User: The target is a bacterial DUF2695 domain-containing protein.

Target sequence: MDEKQRKKELTKEFKQKQREAFEQSLPMERVLFEKLFDYLDIKLEENECDDTNKLTREFLTKNKIENNQAVLSWLSENGGYCDCEILANIEEKFD

Starting nanobody, numbered sequentially: DVQLVESGGGLVQPGGSLRLSCAASESISSWRVVAWYRQGPGEQRELVAVITRAGSTKYADSVKGRFTISRDNAKNMVYLLMSNLRPEDTAVYYCNRGSRPPWGQGTQVTVSS

Computed backbone of the complex, before any changes:
């Protein structure tokens, strides 16, 4: 195995470990995040972004998420302080 | 992959104005958000402005009142109107569908006397 091929394999392994760590870090199920993004998309059609996470809090309440603060904290730590930022900074992590 | 071509950057004096444009290689009408980001020398890329599908906008505090984002879905174009520019606005500006690779080449904005 030459050095170029070895570097490719190490890079692939590193990225895989990053994805696994990300999934393990989630404060709720991936499918709930996907539903959150759909919810925000629809609600931001009806409501302007008010620089808060109000719509996200409504989603969590409607879906009876007991760990609301953990989810909100995780979102803000990842750059989602408001509903628009969640779509702009967070959703891509779930692609 | 989506291709994004940013343009409209340049060298301006403090207090000047520029209008950045972004052309996307696919329809942007279904994109939940489109945003402008910028990256200064040695800095991480940061969010500057967001516009949602319905036209709601959000701006970074450092640019509020000076920058305006808009989108033209019919033309597949996104714009950033920048006014009262400051040296701190010097950066490469990128448009994007919400931090999704690949990024375009960006357009350099340099604010200097």
């Amino acid at each position: 195995m030459d050095e170029k091929q070895r570097k490719k394999e190490l890079t692939k392994e590193f990225k895989q470990k990053q994805r696994e760590a990300f999934e393990q870090s989630l404060p709720m199920e991936r499918v709930l995040f996907e539903k959150l993004f759909d919810y925000l998309d629809i609600k931001l059609e009806e409501n302007e972004c008010d620089d808060t996470n109000k719509l996200t809090r409504e989603f969590l309440t409607k879906n009876k998420i007991e760990n609301n603060q953990a989810v909100l904290s995780w979102l803000s730590e990842n750059g989602g302080y408001c509903d628009c930022e969640i779509l702009a900074n967070i959703e891509e992590k779930f692609d | 992959d989506v291709q994004l071509v940013e343009s409209g950057g340049g060298l301006v004096q403090p207090g000047g104005s520029l209008r950045l444009s972004c052309a996307a290689s696919e329809s942007i009408s279904s994109w939940r958000v489109v945003a402008w980001y910028r990256q200064g020398p040695g800095e991480q890329r940061e969010l500057v402005a967001v516009i949602t599908r319905a036209g709601s906008t959000k701006y970074a505090d450092s640019v509020k009142g000076r920058f305006t984002i808009s989108r033209d879905n019919a033309k597949n174009m996104v714009y950033l109107l920048m006014s009262n520019l400051r040296p701190e606005d010097t950066a490469v500006y990128y448009c994007n569908r919400g931090s999704r690779p690949p990024w375009g080449q960006g357009t350099q904005v340099t604010v200097s006397s």

Advisor: All the structures, and any gains, losses or neutral effects, are computational estimates rather than measurements.

User: The first variant combines Ala54Gly in CDR2 with Arg100Tyr in CDR3. The binder's Ala54 rests against target Glu45, while Arg100 forms salt bridges with target Glu91 and Asp95 and lies along Glu92. What does the pair do to the predicted strength of the complex?

Advisor: It weakens it, so the starting design remains the baseline. Gly54 only grazes target Leu44 and Glu45, and Tyr100 keeps the Glu92 contact without the salt bridges. Binder Arg32 settles against Glu91, but Ser99 loses its hydrogen bond to the target's Ala88 backbone. The lost charge may matter, though either substitution could contribute.

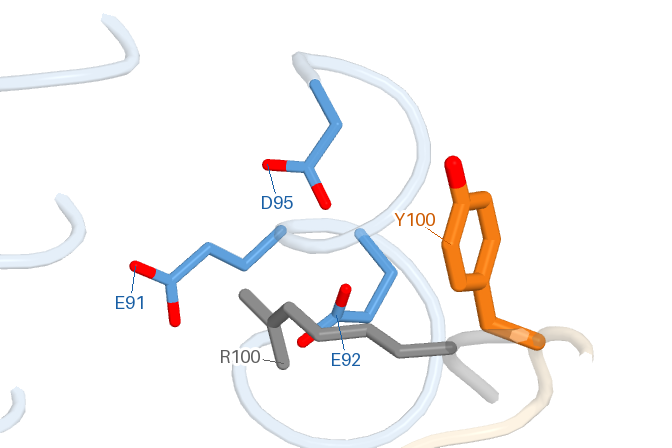
Arg100Tyr near target Glu91, Glu92 and Asp95, with the old side chain gray, the new one orange and target residues blue. Dashes in these pictures mark polar contacts in a single prediction; the text goes by what most predictions agree on, which may be fewer bonds.

User: Binder Arg32, in CDR1, lies against a target helix, hydrogen-bonding to the Phe37 backbone and forming salt bridges with Asp38 and Asp41, as well as with Glu91 on another helix. Does Arg32Met weaken or strengthen predicted binding?

Advisor: It weakens it greatly, and the model cannot place the binder reliably. Methionine is long and flexible, but lacks the charge and hydrogen-bond donors that this acidic cluster probably needs.

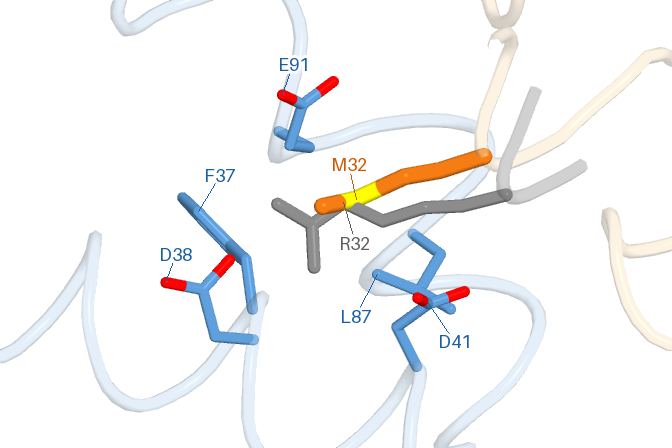
Arg32Met beside target Phe37, Asp38, Asp41, Leu87 and Glu91.

User: Is Arg100Tyr alone, replacing the partner of target Glu91 and Asp95, a predicted gain or loss?

Advisor: Seemingly a loss, with an uncertain binding position. This substitution is costly even without Ala54Gly, probably because a neutral ring cannot form salt bridges.

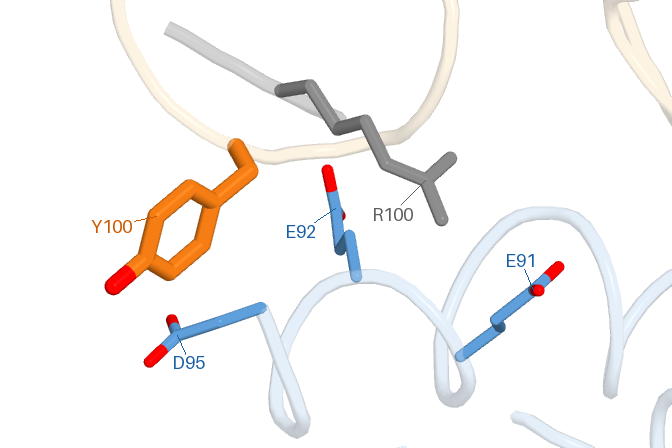
Arg100Tyr with target Glu91, Glu92 and Asp95.

User: Binder Arg53, in CDR2, forms a salt bridge with target Asp41. What does Arg53Tyr do to the modelled complex?

Advisor: It weakens it sharply, and no dependable arrangement emerges. Tyrosine removes another positive charge facing the acidic helix, and its rigid ring may also fit poorly.

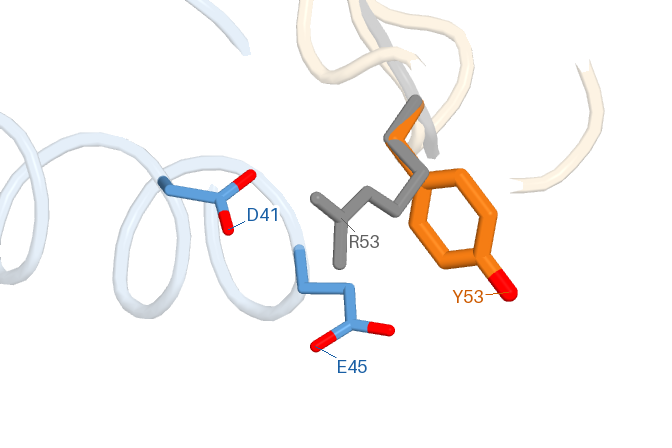
Arg53Tyr, overlaid on the baseline pose, with target Asp41 and Glu45.

User: Binder Val33, in CDR1, sits against target Leu87 and Ala88. Ser99, in CDR3, hydrogen-bonds to the Ala88 backbone and touches Glu92. Does Val33Leu with Ser99Thr weaken or strengthen computed binding?

Advisor: It weakens it, leaving the new contacts unclear. Both side chains grow beside target Ala88, so crowding is plausible, but the pair does not show which is responsible.

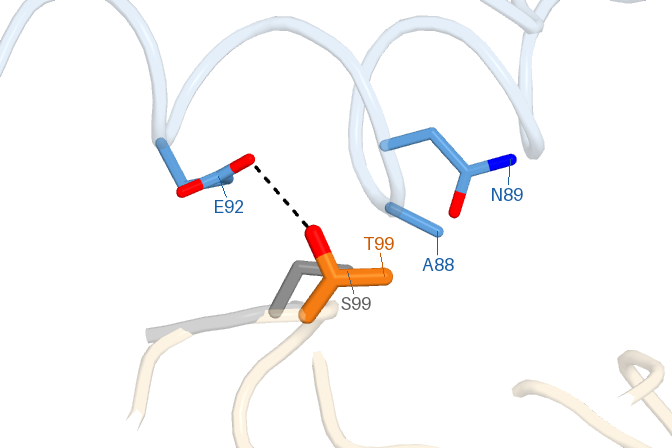
Ser99Thr near target Ala88, Asn89 and Glu92.

User: Next come Arg32Gly, at the binder's link to target Asp38, Asp41 and Glu91, and Gly98Pro, at a CDR3 residue that just brushes target Ala88 and Glu92. Is that a predicted gain or loss?

Advisor: Seemingly a heavy loss, without a trustworthy pose. Glycine removes the arginine side chain entirely, while proline restricts the CDR3 backbone. Either could be damaging.

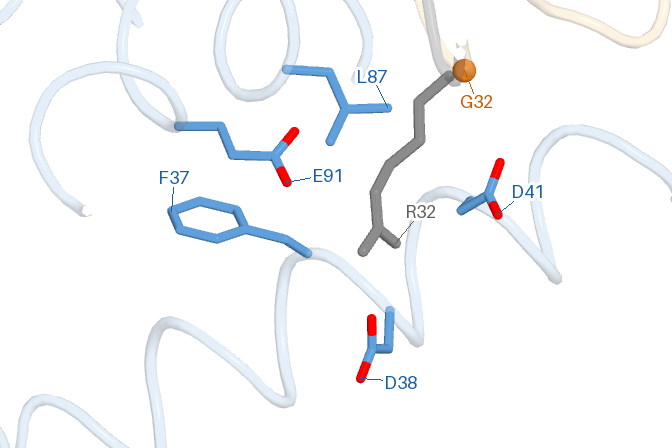
Arg32Gly, superimposed on the baseline pose, with target Phe37, Asp38, Asp41, Leu87 and Glu91.

User: Binder Arg53 pairs with target Asp41, and Arg100 with Glu91 and Asp95. What do Arg53His and Arg100Thr together do to predicted binding?

Advisor: They weaken it, and the binder's placement is unresolved. Both replacements are shorter and largely uncharged, so they probably pair less well with those acids, though their separate effects are unknown.

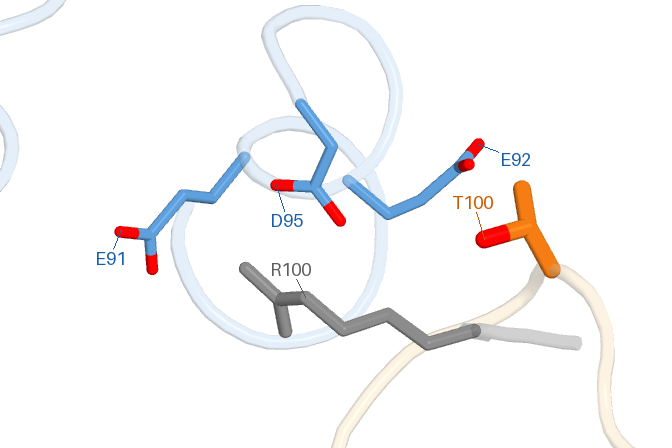
Arg100Thr, laid onto the baseline pose, with target Glu91, Glu92 and Asp95.

User: Does Arg32Val with Arg100Ser, replacing the binder arginines that share target Glu91, weaken or strengthen the computed complex?

Advisor: It weakens it severely, with no reliable pose. Neither short, neutral side chain can form a salt bridge, which likely leaves the acids from Asp38 across to Asp95 poorly matched.

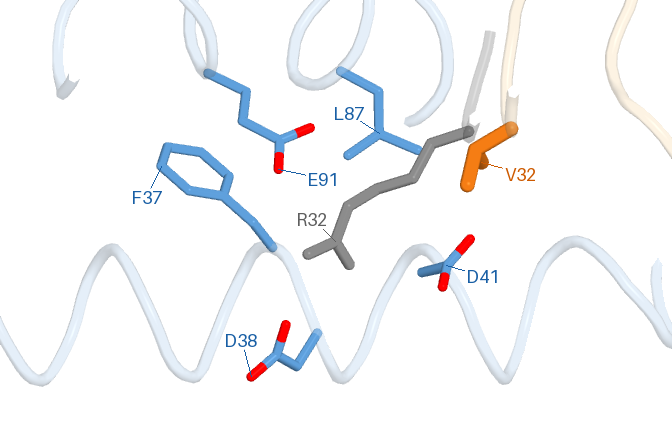
Arg32Val among target Phe37, Asp38, Asp41, Leu87 and Glu91.

User: Arg32Glu reverses the binder's charge facing target Asp38, Asp41 and Glu91. Is a gain or a loss expected?

Advisor: A large loss, and the model settles on no clear orientation. Glutamate would presumably repel those acids. Since neutral methionine also fares badly, losing arginine may be enough to explain it.

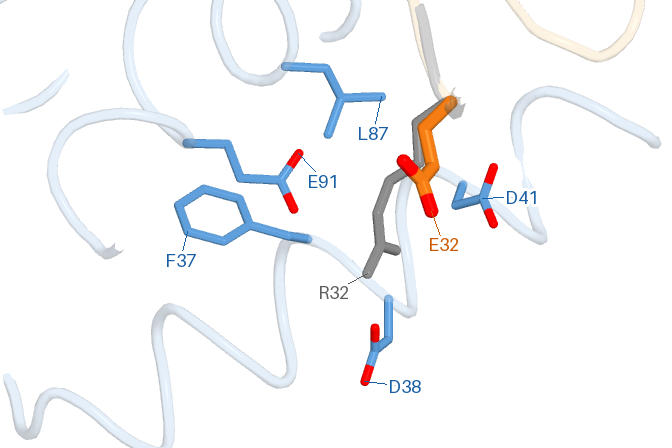
Arg32Glu, overlaid on the baseline pose, with target Phe37, Asp38, Asp41, Leu87 and Glu91.

User: Binder Gly98 makes only glancing contact with target Ala88 and Glu92. What does Gly98Trp do to the predicted strength of the complex?

Advisor: It lowers it greatly, and the pose is doubtful. Sparse contact need not mean spare room: the large indole may collide with the target helix or distort CDR3.

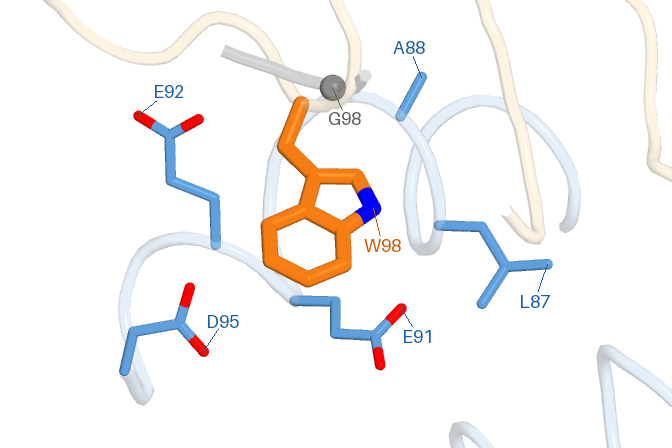
Gly98Trp beside target Leu87, Ala88, Glu91, Glu92 and Asp95.

User: Binder Gly98 and Ser99 both face target Ala88 and Glu92, with the serine bonded to the Ala88 backbone. Does Gly98Thr with Ser99Arg weaken or strengthen modelled binding?

Advisor: It weakens it greatly, and no convincing complex forms in the model. Extra positive charge does not guarantee a gain on this acidic surface. Added bulk at either position may disrupt the loop's fit.

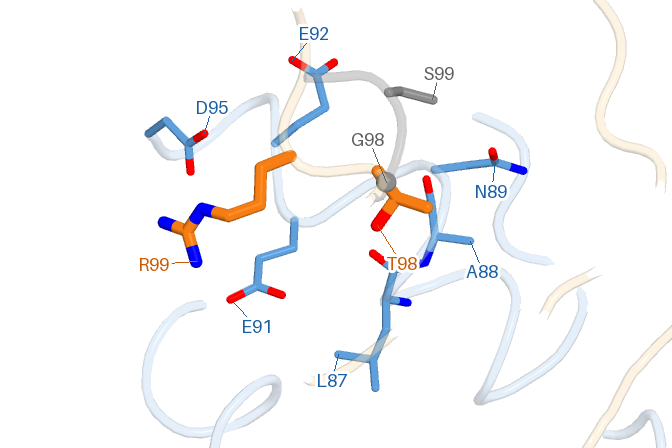
Gly98Thr and Ser99Arg, placed on the baseline pose, with target Leu87, Ala88, Asn89, Glu91, Glu92 and Asp95.

User: Binder Val50, in CDR2, nestles against target Ala88. Is Val50Ile a predicted gain or loss?

Advisor: Seemingly neither, so the baseline keeps valine. Isoleucine retains Ala88 and also reaches target Cys84 and Glu85. The site apparently accepts a slightly larger hydrophobic side chain, but the added contact brings no clear benefit.

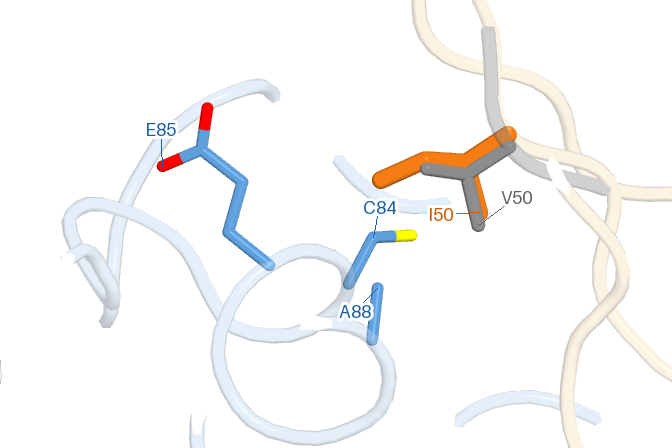
Val50Ile against target Cys84, Glu85 and Ala88.

User: What does Ser99Thr alone do to predicted binding, given the serine's bond to the target's Ala88 backbone and its contact with Glu92?

Advisor: It weakens it. Thr99 hydrogen-bonds to Glu92 instead, while binder Arg100 loses its Glu91 salt bridge and Ser56 loses contact with target Glu48. The branched side chain may nudge CDR3 out of position.

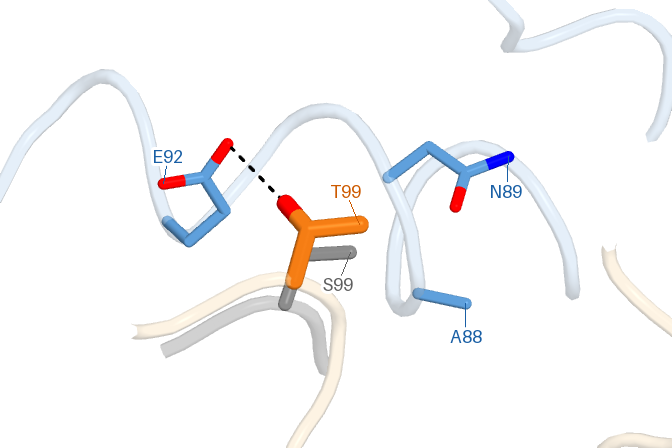
Ser99Thr with target Ala88, Asn89 and Glu92.

User: Binder Lys58, in CDR2, lies against target Asp51, Cys82 and Cys84, forming salt bridges with Asp51 and Glu85. Does Lys58His weaken or strengthen predicted binding?

Advisor: It strengthens it greatly, and this variant becomes the baseline. His58 hydrogen-bonds to Asp51 and Glu85, keeps the cysteine contacts and fits against Glu85 too. Binder Ser56 gains a hydrogen bond to the target's Cys49 backbone, and Arg32 draws against Glu91. A compact ring that can bond to both acids probably suits this spot better than a flexible lysine.

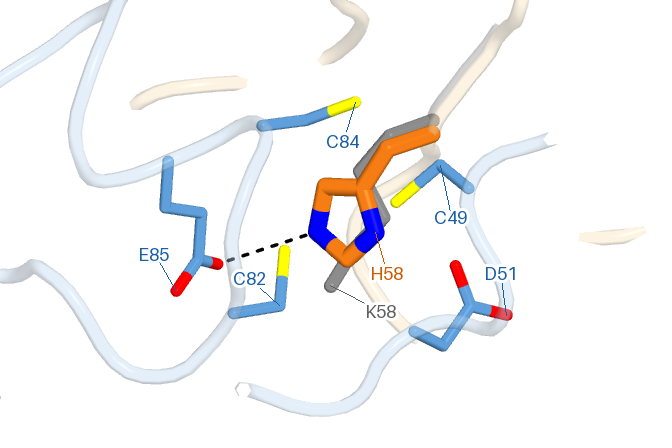
Lys58His among target Cys49, Asp51, Cys82, Cys84 and Glu85.

User: With His58 in place, binder Arg100 still pairs with target Glu91 and Asp95. Is Arg100Tyr a computed gain or loss on this baseline?

Advisor: Seemingly a large loss. Tyr100 touches Glu92 but forms no salt bridges, and binder Ser99 now bonds to target Ala88 through its backbone instead of its side chain. His58 apparently cannot make up for the missing charge.

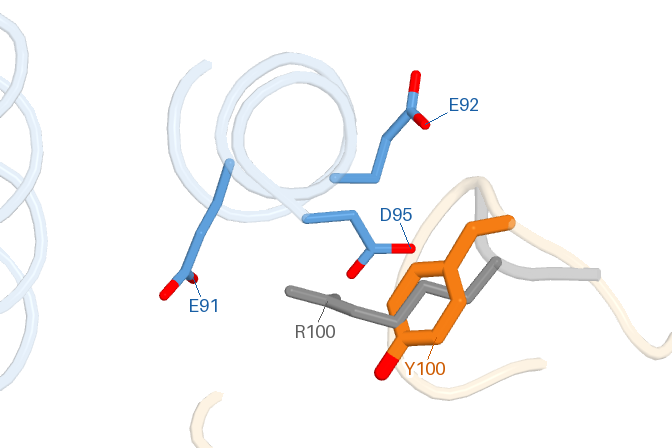
Arg100Tyr near target Glu91, Glu92 and Asp95.

User: Binder Val50 now touches target Cys84 and Ala88, and Ser99 bonds to the Ala88 backbone. What does Val50Lys with Ser99Ile do to the modelled complex?

Advisor: It weakens it sharply, leaving no credible pose. Lysine may bury a charge at a nonpolar contact, and isoleucine adds branched bulk where threonine is already unfavorable. Their shares cannot be separated.

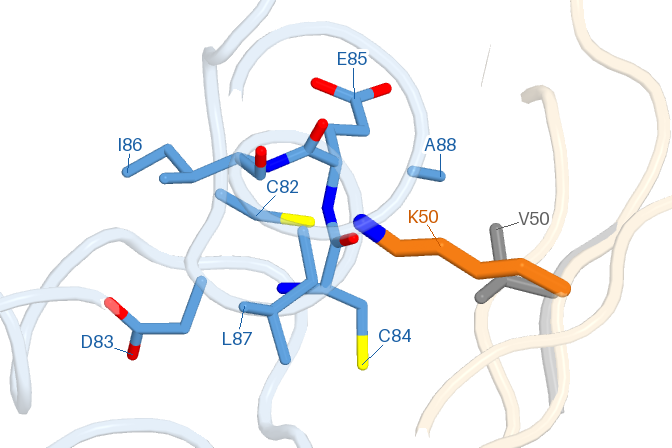
Val50Lys, superimposed on the baseline pose, with target Cys82 through Ala88.

User: Does Gly98Ala, adding just a methyl where the binder skims target Ala88 and Glu92, weaken or strengthen predicted binding?

Advisor: It weakens it. Ala98 makes firmer contact with Ala88, so the contacts alone do not explain the drop. Together with the tryptophan result, it suggests that the loop needs glycine's small size or backbone freedom.

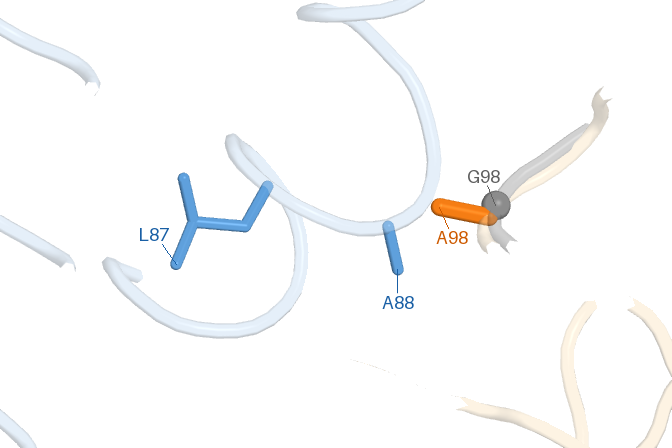
Gly98Ala beside target Leu87 and Ala88.

User: Binder Thr57, in CDR2, lightly touches target Cys49 and Asp51, while Ser99 holds its bond to the Ala88 backbone. Is Thr57Leu with Ser99Ala a predicted gain or loss?

Advisor: Seemingly a gain, and both enter the baseline. Leu57 only grazes Cys49, and Ala99 only grazes Ala88 and Glu92. Binder Ser56 trades its Cys49 bond for hydrogen bonds to the backbones of target Leu44 and Asn47, while binder Thr52 loses contact with Leu44. A reseated CDR2 may explain the gain, but neither substitution can take sole credit. The serine's hydrogen bond is dispensable here, which suggests that threonine's problem at position 99 is bulk.

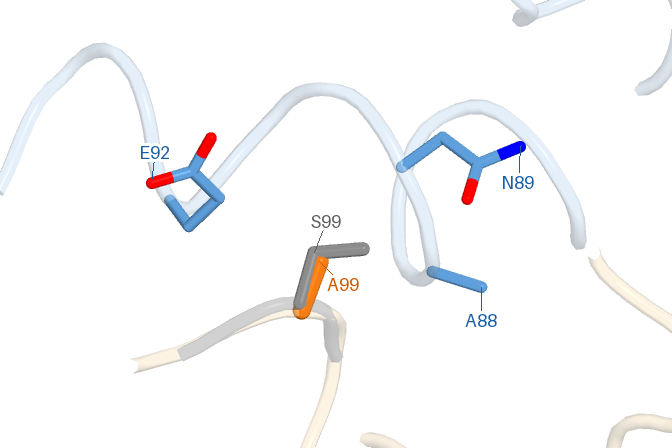
Ser99Ala near target Ala88, Asn89 and Glu92.

User: In this baseline, binder Arg32 bonds to the target's Phe37 backbone, lies against Asp41 and forms salt bridges with Asp38 and Glu91. What does Arg32Ile do to predicted binding?

Advisor: It weakens it greatly. Ile32 makes only faint contact with target Asp41, Glu45 and Leu87. Binder Val33 and Val50 lose contact with Ala88, and Arg53 loses its Asp41 salt bridge, although Ser56 regains its bond to Cys49. Arginine probably anchors its neighbors as well as itself.

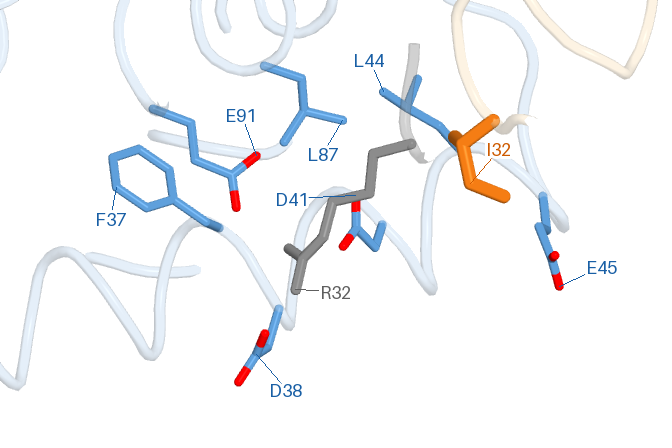
Arg32Ile with target Phe37, Asp38, Asp41, Leu44, Glu45, Leu87 and Glu91.

User: Which design is best overall, and what does this target want from a binder?

Advisor: The best carries Thr57Leu, Lys58His and Ser99Ala. It is predicted to bind far better than the starting design, with a confidently modelled interface.

Final sequence: DVQLVESGGGLVQPGGSLRLSCAASESISSWRVVAWYRQGPGEQRELVAVITRAGSLHYADSVKGRFTISRDNAKNMVYLLMSNLRPEDTAVYYCNRGARPPWGQGTQVTVSS

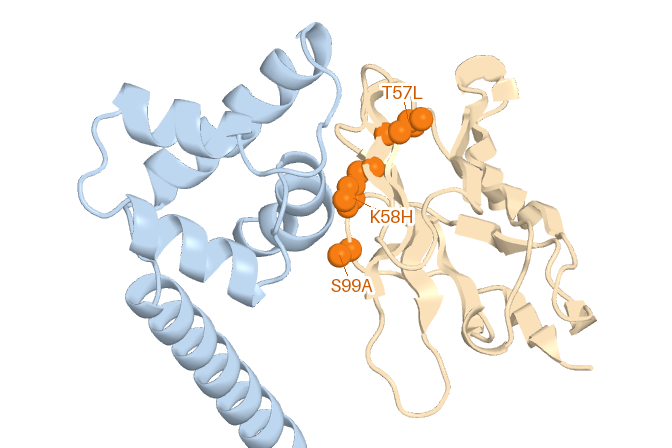
The final complex, with the target pale blue, the binder pale orange and side chains that differ from the start as orange spheres.

The predictions favor arginines facing the target's acids: binder Arg32 against Asp38, Glu91 and the Phe37 backbone, Arg53 against Asp41 and Glu45, and Arg100 against Glu91 and Asp95. At binder position 58 they prefer histidine to lysine, hydrogen-bonded to target Asp51 and Glu85 beside Cys82 and Cys84.

Around target Ala88, they favor modest hydrophobic side chains, with valine at binder position 33 and valine or isoleucine at 50. CDR3 does best with Gly98 and a small residue at 99, where alanine is favored in combination with Leu57. Supporting contacts, untested by substitution, come from binder Tyr37 and Leu47 at target Ala88, Ser56 at the Leu44 and Asn47 backbones, and Lys64 at Asp51.

The predictions argue against replacing any of those three arginines, especially Arg32, against adding bulk at binder positions 98 and 99, and, less certainly, against putting a charge at 50.